# Reshaping a minibinder against a glutaredoxin-like protein

Our target was a glutaredoxin-like protein from Tremellales: MPPRPPLPRLTLYTGGKECSLCEVAKLELAKVRQVRPFDLELFNIRSPPADVDAKEAKRWRRLYQYDIPVLHLEGARVQKHRINAPALIAALDQWQAQAQADSSLPPQANRADSPPTDRS

We began with this 88-residue minibinder: QTITEEDRDIIYSQASFYVRLQRRLLAALEGEEEGEEAEEEIEEETRRARARSDALYAKYEDNDALENLLWSYRDSFIAENQRRAASQ

The predicted pose of the binder on its target:
């Protein structure tokens, strides 16, 4: 069986039941997922996963309590409050293009003068 | 560190502001096409509210009791707002 291509990882930091915006964001992400594949992790800042360090969980809660929902792509914050689907699709396409370019590069690692991808 | 009664009043006000700002942001998102001007105003008010809560966190050295009280008050305002909406 062919190996599965890597998927970009999205993390959505959410609040609890008070966060109606978080529910809207989840619906928007489901729509985007119909046209672009990704892995999705949900991080509830008020009820984080049990294996998350309590100090780290407190840091995220303090950092994002006014910004939820917050969306990360591969650990980088990209959007907050509302999901901009066209921008997210473009960011996902850029990530995929970079992943393909990296796998196609010759063994020489020196690409300091490579132009930014002309497409994302 | 014990939270003073004066600070409890400030925390109560901050919780009310938090819930109100979140409701305004949701209304701006749902209010049609573009609430960018409303969202910018909400962002500015949020920045001020964040500064006030950060001052409380610093004063109490990130005491868990402070954060727990703040969220407890936030939850109470959410429940009150839901009750009012159901009665109107």
């Amino acid at each position: 069986m062919p190996p599965r291509p890597p998927l970009p990882r999205l993390t959505l930091y959410t609040g609890g039941k008070e966060c109606s915006l978080c529910e809207v964001a989840k619906l928007e992400l489901a729509k985007v997922r119909q046209v672009r594949p990704f892995d999705l992790e949900l991080f509830n800042i008020r009820s984080p996963p049990a294996d998350v360090d309590a100090k780290e969980a407190k840091r995220w809660r303090r950092l994002y309590q006014y910004d939820i929902p917050v969306l990360h792509l591969e650990g980088a914050r990209v959007q907050k409050h509302r999901i901009n689907a066209p921008a997210l699709i473009a960011a996902l396409d850029q990530w995929q293009a970079q992943a393909q370019a990296d796998s196609s590069l010759p063994p020489q690692a020196n690409r300091a003068d490579s132009p930014p991808t002309d497409r994302s | 560190q014990t939270i003073t009664e004066e600070d409890r009043d400030i925390i109560y006000s901050q919780a009310s502001f938090y819930v109100r700002l979140q409701r305004r942001l949701l209304a701006a998102l749902e209010g049609e096409e573009e609430g960018e001007e409303a969202e910018e105003e909400i962002e500015e008010e949020t920045r001020r509210a964040r500064a006030r809560s950060d001052a409380l966190y610093a004063k109490y050295e990130d005491n868990d009791a402070l954060e727990n009280l703040l969220w407890s008050y936030r939850d109470s305002f959410i429940a009150e707002n839901q009750r009012r909406a159901a009665s109107q």

Let's get to know the site. On the target, Q65 and Y66 sat in a loop facing the binder's three helices. L21 and H81 offered packing surfaces, while R46, K58, R61, R62, K80 and R82 supplied positive charge, tempered by acidic E18 and D67.

Every structure and binding effect you'll meet was a prediction, drawn from building and evaluating modelled interfaces, with nothing measured.

## Round 1: A to D at position 58, I to R at position 78

This pair outperformed the starting design in silico. On helix 2, alanine had lacked a steady partner, whereas aspartate formed a salt bridge with target R62. On helix 3, arginine lay against target E18, as isoleucine had, though near the like charge of target R46. Better charge matching plausibly helped, and both swaps entered the current lead.

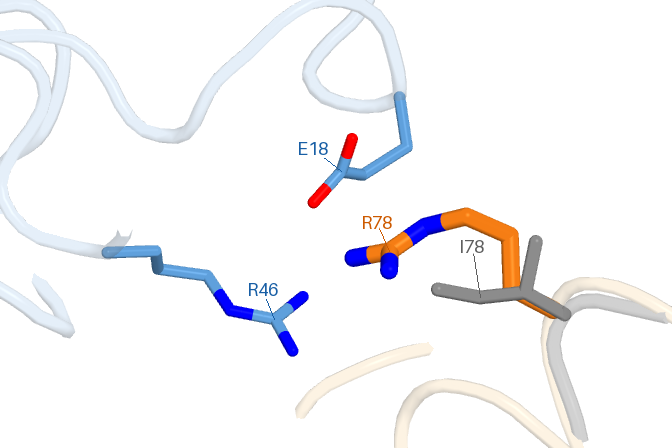
I to R at position 78, with the old side chain gray, the new one orange, and target E18 and R46 blue. Only one of the repeated predictions is pictured each time, with dashes for its possible hydrogen bonds; some don't hold up in repeat predictions, and the text doesn't count them.

## Round 2: L to I at position 29, D to P at position 54

In silico, these swaps badly underperformed the current lead. Binder L29 had rested on target V24 and R82, and binder D54 had paired with target R62. The variant could not be placed reliably, leaving its contacts unknown. Proline may have disrupted helix 2.

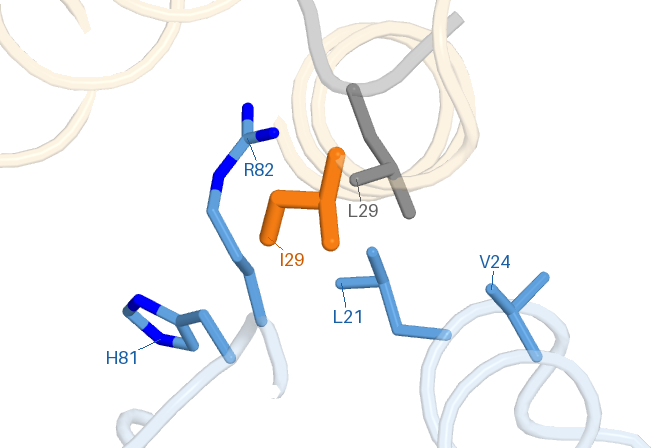
L to I at position 29, overlaid on the earlier pose beside target V24 and R82.

## Round 3: Y to D at position 18, T to L at position 46

Together, these outperformed the current lead in silico. Aspartate on helix 1 gave up tyrosine's hydrogen bond to the target's Q65 backbone but still touched Y66. Leucine on helix 2 kept threonine's contact with target Y66 and reached H81 too. Meanwhile, binder Q14 and Q22 gained hydrogen bonds to the target's Y66 and I68 backbone, respectively.

Perhaps trimming one side chain and enlarging another improved the fit around target Y66. Both swaps were carried forward.

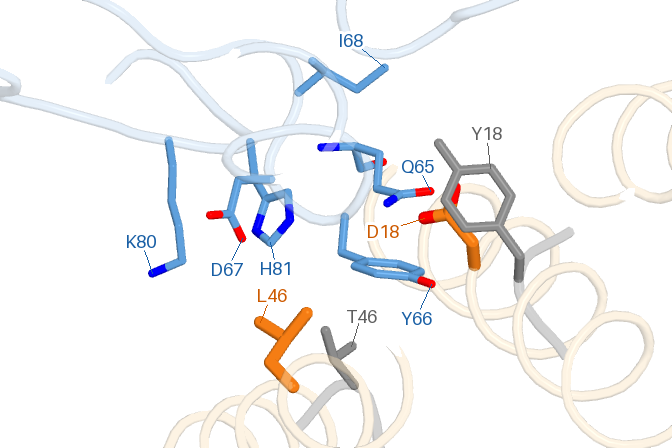
Y to D at position 18 and T to L at position 46, around target Q65, Y66 and H81.

## Round 4: R to N at position 50, S to L at position 53

Here the variant underperformed in silico. On helix 2, asparagine lost arginine's salt bridge to target D67. Leucine touched target Q65 and Y66 but lacked the hydroxyl for serine's hydrogen bonds to them. Packing apparently could not replace those polar contacts.

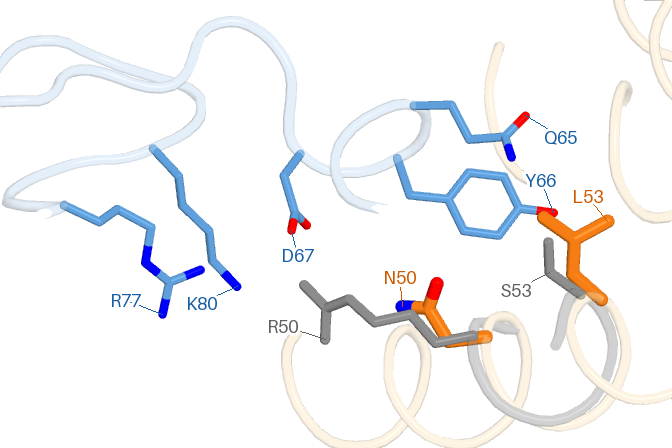
R to N at position 50 and S to L at position 53, near target Q65, Y66 and D67.

## Round 5: L to V at position 29, E to Q at position 61

The result underperformed the current lead in silico. Valine kept leucine's contact with target R82 and added L21, but the binder's loop at 61 lost its backbone hydrogen bond to target K58. Binder Q22 also disengaged, so the cost may have been spread out.

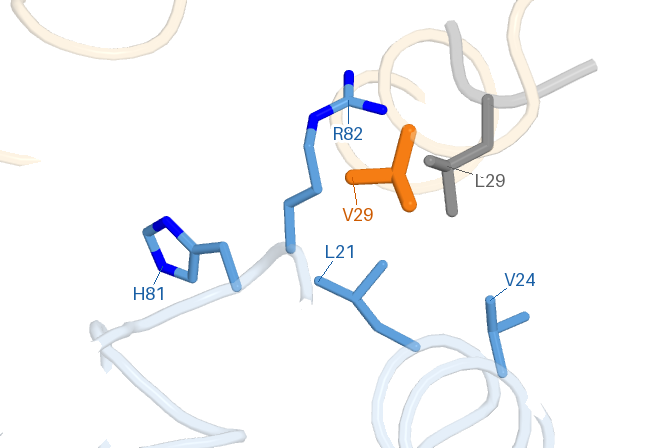
L to V at position 29, beside target L21 and R82.

## Round 6: L to T at position 46, R to I at position 78

Restoring these starting residues gave a design that underperformed in silico. Threonine held target Y66 but lost H81, and isoleucine met target E18 without a complementary charge. This suggested that at least one of binder L46 and R78 was useful.

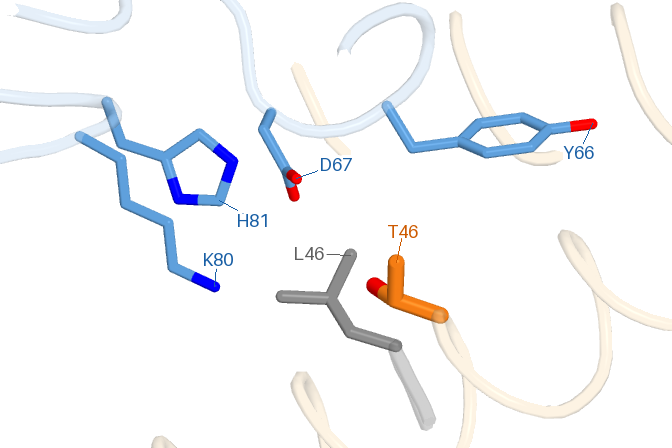
L to T at position 46, near target Y66 and H81.

## Round 7: Q to L at position 22, L to Y at position 26

These helix 1 swaps underperformed in silico. Leucine at 22 lost glutamine's contact with target L21 and its hydrogen bond to the I68 backbone, a plausible cost. Tyrosine at 26 stayed on target L21 while trading S20 for C19.

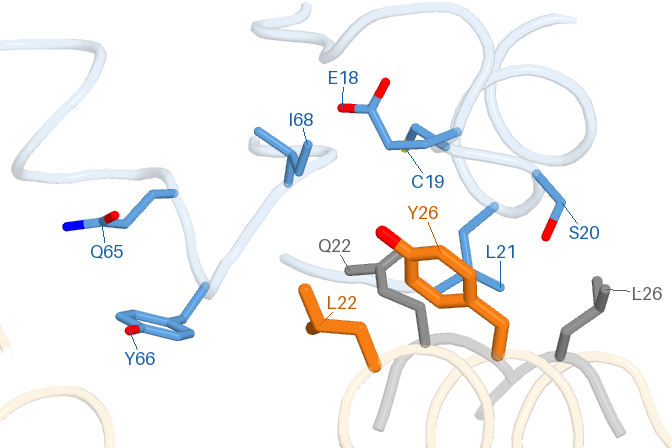
Q to L at position 22 and L to Y at position 26, among target C19, S20, L21 and I68.

## Round 8: Q to D at position 14, E to T at position 43

The current lead outperformed this variant in silico. Aspartate preserved glutamine's hydrogen bond to target Y66, but short, neutral threonine lost helix 2's salt bridge to target K80. That loss seemed the likelier cause.

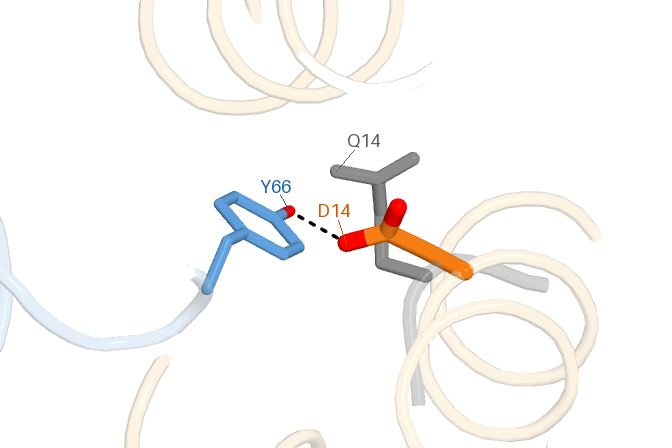
Q to D at position 14, beside target Y66.

## Round 9: D to Y at position 18, Y to W at position 57

This bulkier pair underperformed in silico. Tyrosine stayed on target Y66 and bonded to the I68 backbone, while binder Q22 lost its own bond there. Tryptophan extended helix 2's packing to target R61 but dropped the hydrogen bond to Q65. Extra bulk may have displaced useful polar contacts.

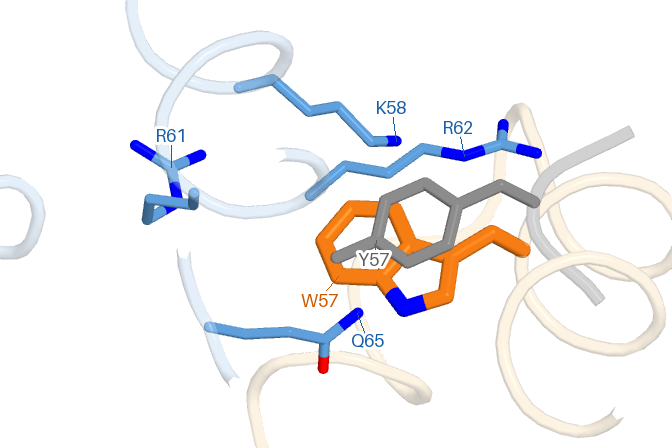
Y to W at position 57, facing target K58, R61, R62 and Q65.

## Round 10: R to K at position 74, R to E at position 78

In silico, these helix 3 swaps underperformed. Lysine hydrogen-bonded to target Q65 without arginine's packing. Glutamate left target E18 and bonded to S20, perhaps because the two acids repelled each other.

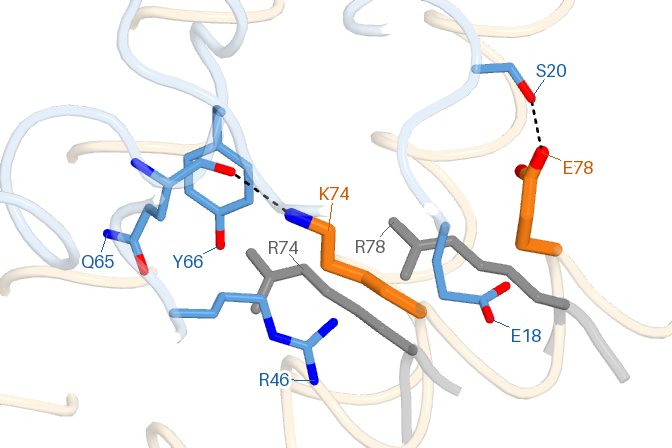
R to K at position 74 and R to E at position 78, near target E18, S20 and Q65.

## Round 11: D to Q at position 18, R to M at position 74

This combination underperformed by a wide margin in silico. Glutamine kept the contact with target Y66 and added a hydrogen bond to the Q65 backbone. Methionine, however, lost arginine's hold on target Q65, and the new bond apparently could not compensate.

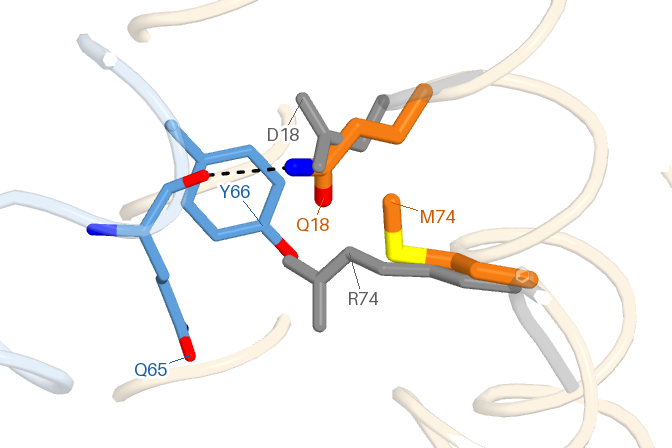
D to Q at position 18 and R to M at position 74, around target Q65 and Y66.

## Round 12: L to E at position 29, D to W at position 58

The current lead far outperformed this pair in silico. The swaps removed a leucine resting on target R82 and an aspartate paired with target R62. No trustworthy arrangement of the complex emerged, so new contacts could not explain the drop.

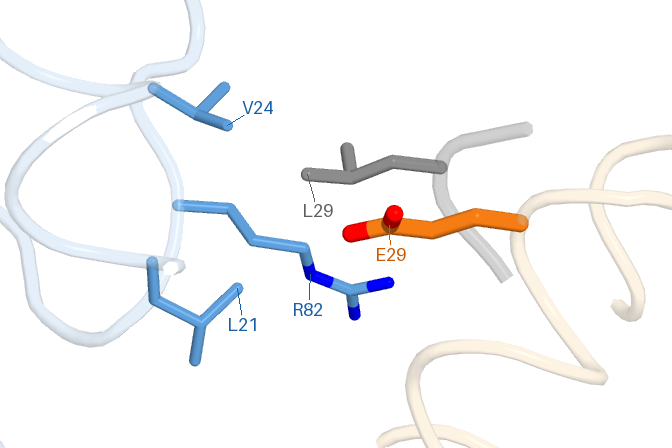
L to E at position 29, superimposed on the earlier pose near target L21, V24 and R82.

## Round 13: D to Y at position 18, R to I at position 74

With these swaps, the design underperformed in silico. Tyrosine touched target I68 as well as Y66, but isoleucine found no lasting partner. Losing arginine's hydrogen bond to target Q65 may have outweighed the added packing.

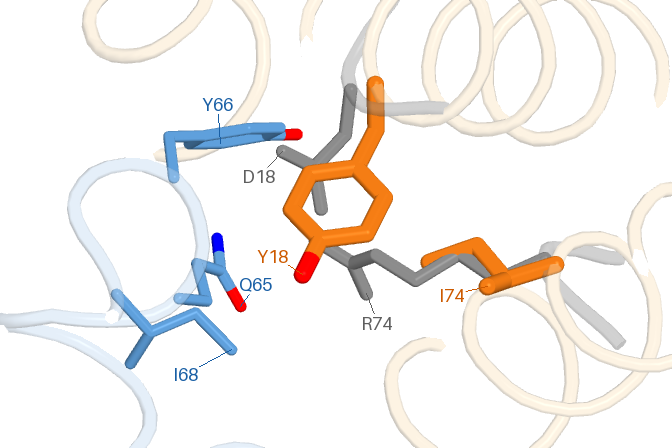
D to Y at position 18 and R to I at position 74, beside target Q65, Y66 and I68.

## Round 14: D to G at position 18, R to E at position 74

This variant also underperformed in silico. Glycine, lacking a side chain, only grazed target Y66, and glutamate exchanged target Q65 for a salt bridge with R46. Binder S53 and Y57 lost hydrogen bonds too, suggesting a looser fit around the target loop.

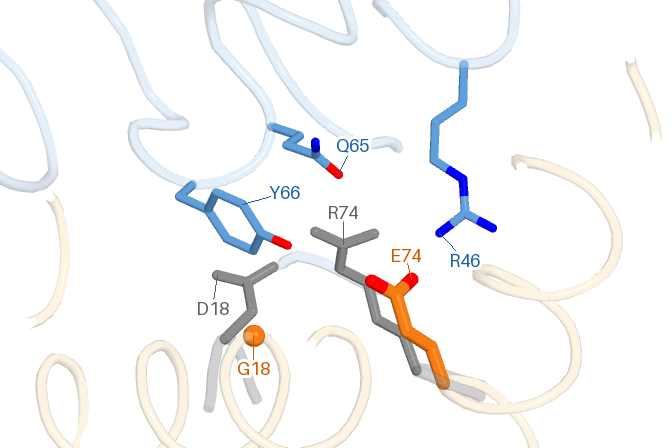
D to G at position 18 and R to E at position 74, near target R46, Q65 and Y66.

## Round 15: E to Y at position 61, D to E at position 75

These swaps underperformed sharply in silico. Position 61 lost its backbone hydrogen bond to target K58. The longer acid at 75 retained the salt bridge to target R46 but approached E18, possibly adding repulsion.

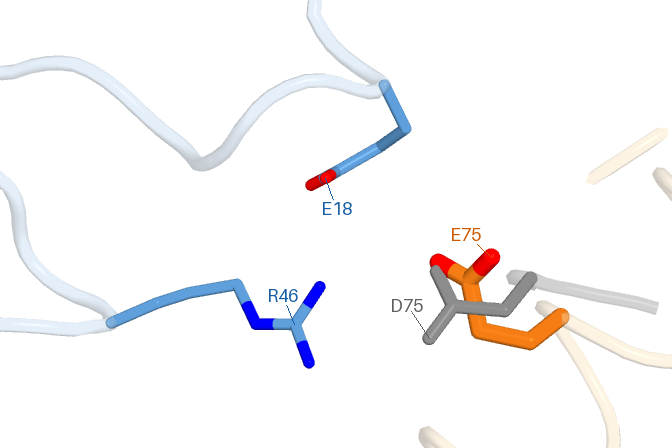
D to E at position 75, with target E18 and R46.

## Round 16: L to F at position 25, R to Y at position 78

In silico, this aromatic pair greatly underperformed. Phenylalanine kept leucine's contacts with target L21 and H81 and added R82. Tyrosine stayed on target E18 and hydrogen-bonded to R46. Although some packing vanished elsewhere, the contacts did not readily explain so large a drop.

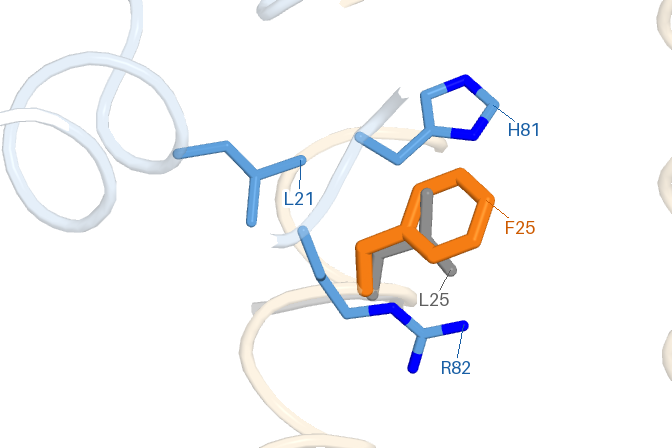
L to F at position 25, beside target L21, H81 and R82.

## Round 17: R to L at position 74, R to F at position 78

The resulting design underperformed heavily in silico. Leucine only brushed target Q65, where arginine had hydrogen-bonded, and phenylalanine lay against target K17 as well as E18. Hydrophobic side chains probably suited this polar patch poorly.

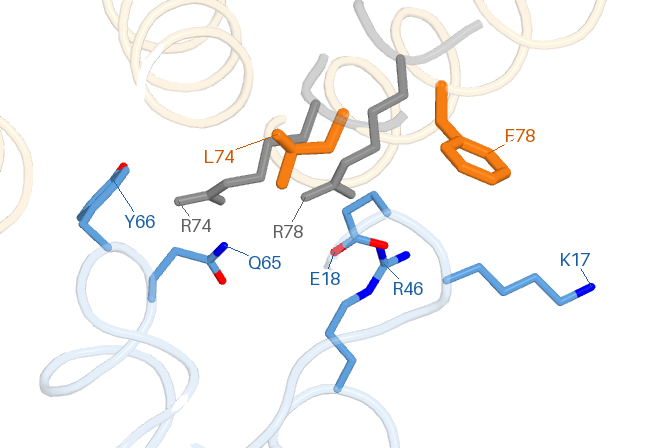
R to L at position 74 and R to F at position 78, facing target K17, E18 and Q65.

## Round 18: L to Y at position 25, L to Y at position 26

The two tyrosines underperformed the current lead in silico. They preserved the leucines' contacts with target S20, L21 and H81, adding a hydrogen bond to the last. Yet binder Q22 and L46 lost contacts, perhaps because the rings crowded them.

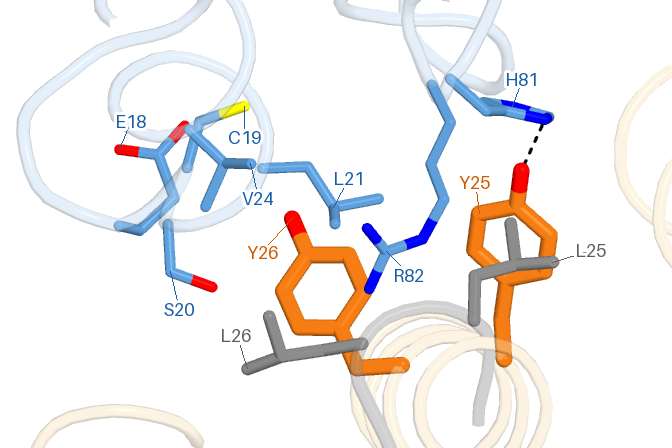
L to Y at positions 25 and 26, around target S20, L21 and H81.

## What this target wants from a binder

The best design came from round 3 and far outperformed the start in silico: QTITEEDRDIIYSQASFDVRLQRRLLAALEGEEEGEEAEEEIEEELRRARARSDALYDKYEDNDALENLLWSYRDSFRAENQRRAASQ

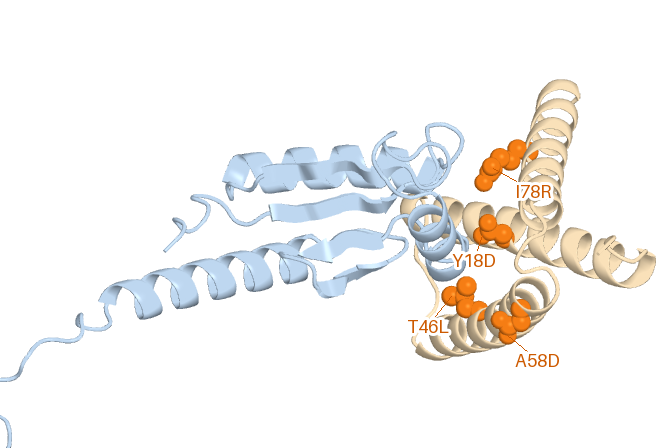
The final complex, with the target pale blue, the binder pale orange, and side chains changed from the start as orange spheres.

This binder carried D18, L46, D58 and R78. Because swaps came in pairs, lessons about single positions remained inferences.

So what did the predictions favor? Around target Q65 and Y66, they favored hydrogen bonds from binder Q14, S53, Y57 and R74, with compact D18 alongside. Every variant replacing binder R74 underperformed, even with lysine. Toward target L21, H81 and R82, they favored leucines at binder positions 25, 26, 29 and 46, with binder Q22 reaching the target's I68 backbone.

They also favored matched charges: binder acids at 43 for target K80, at 54 and 58 for R62, at 67 for R61 and at 75 for R46, plus binder arginines at 50 and 78 facing target D67 and E18.

Finally, the predictions argued against proline within helix 2, aromatic replacements for helix 1's packing leucines, a longer acid at 75, and hydrophobic side chains in place of hydrogen-bonding ones.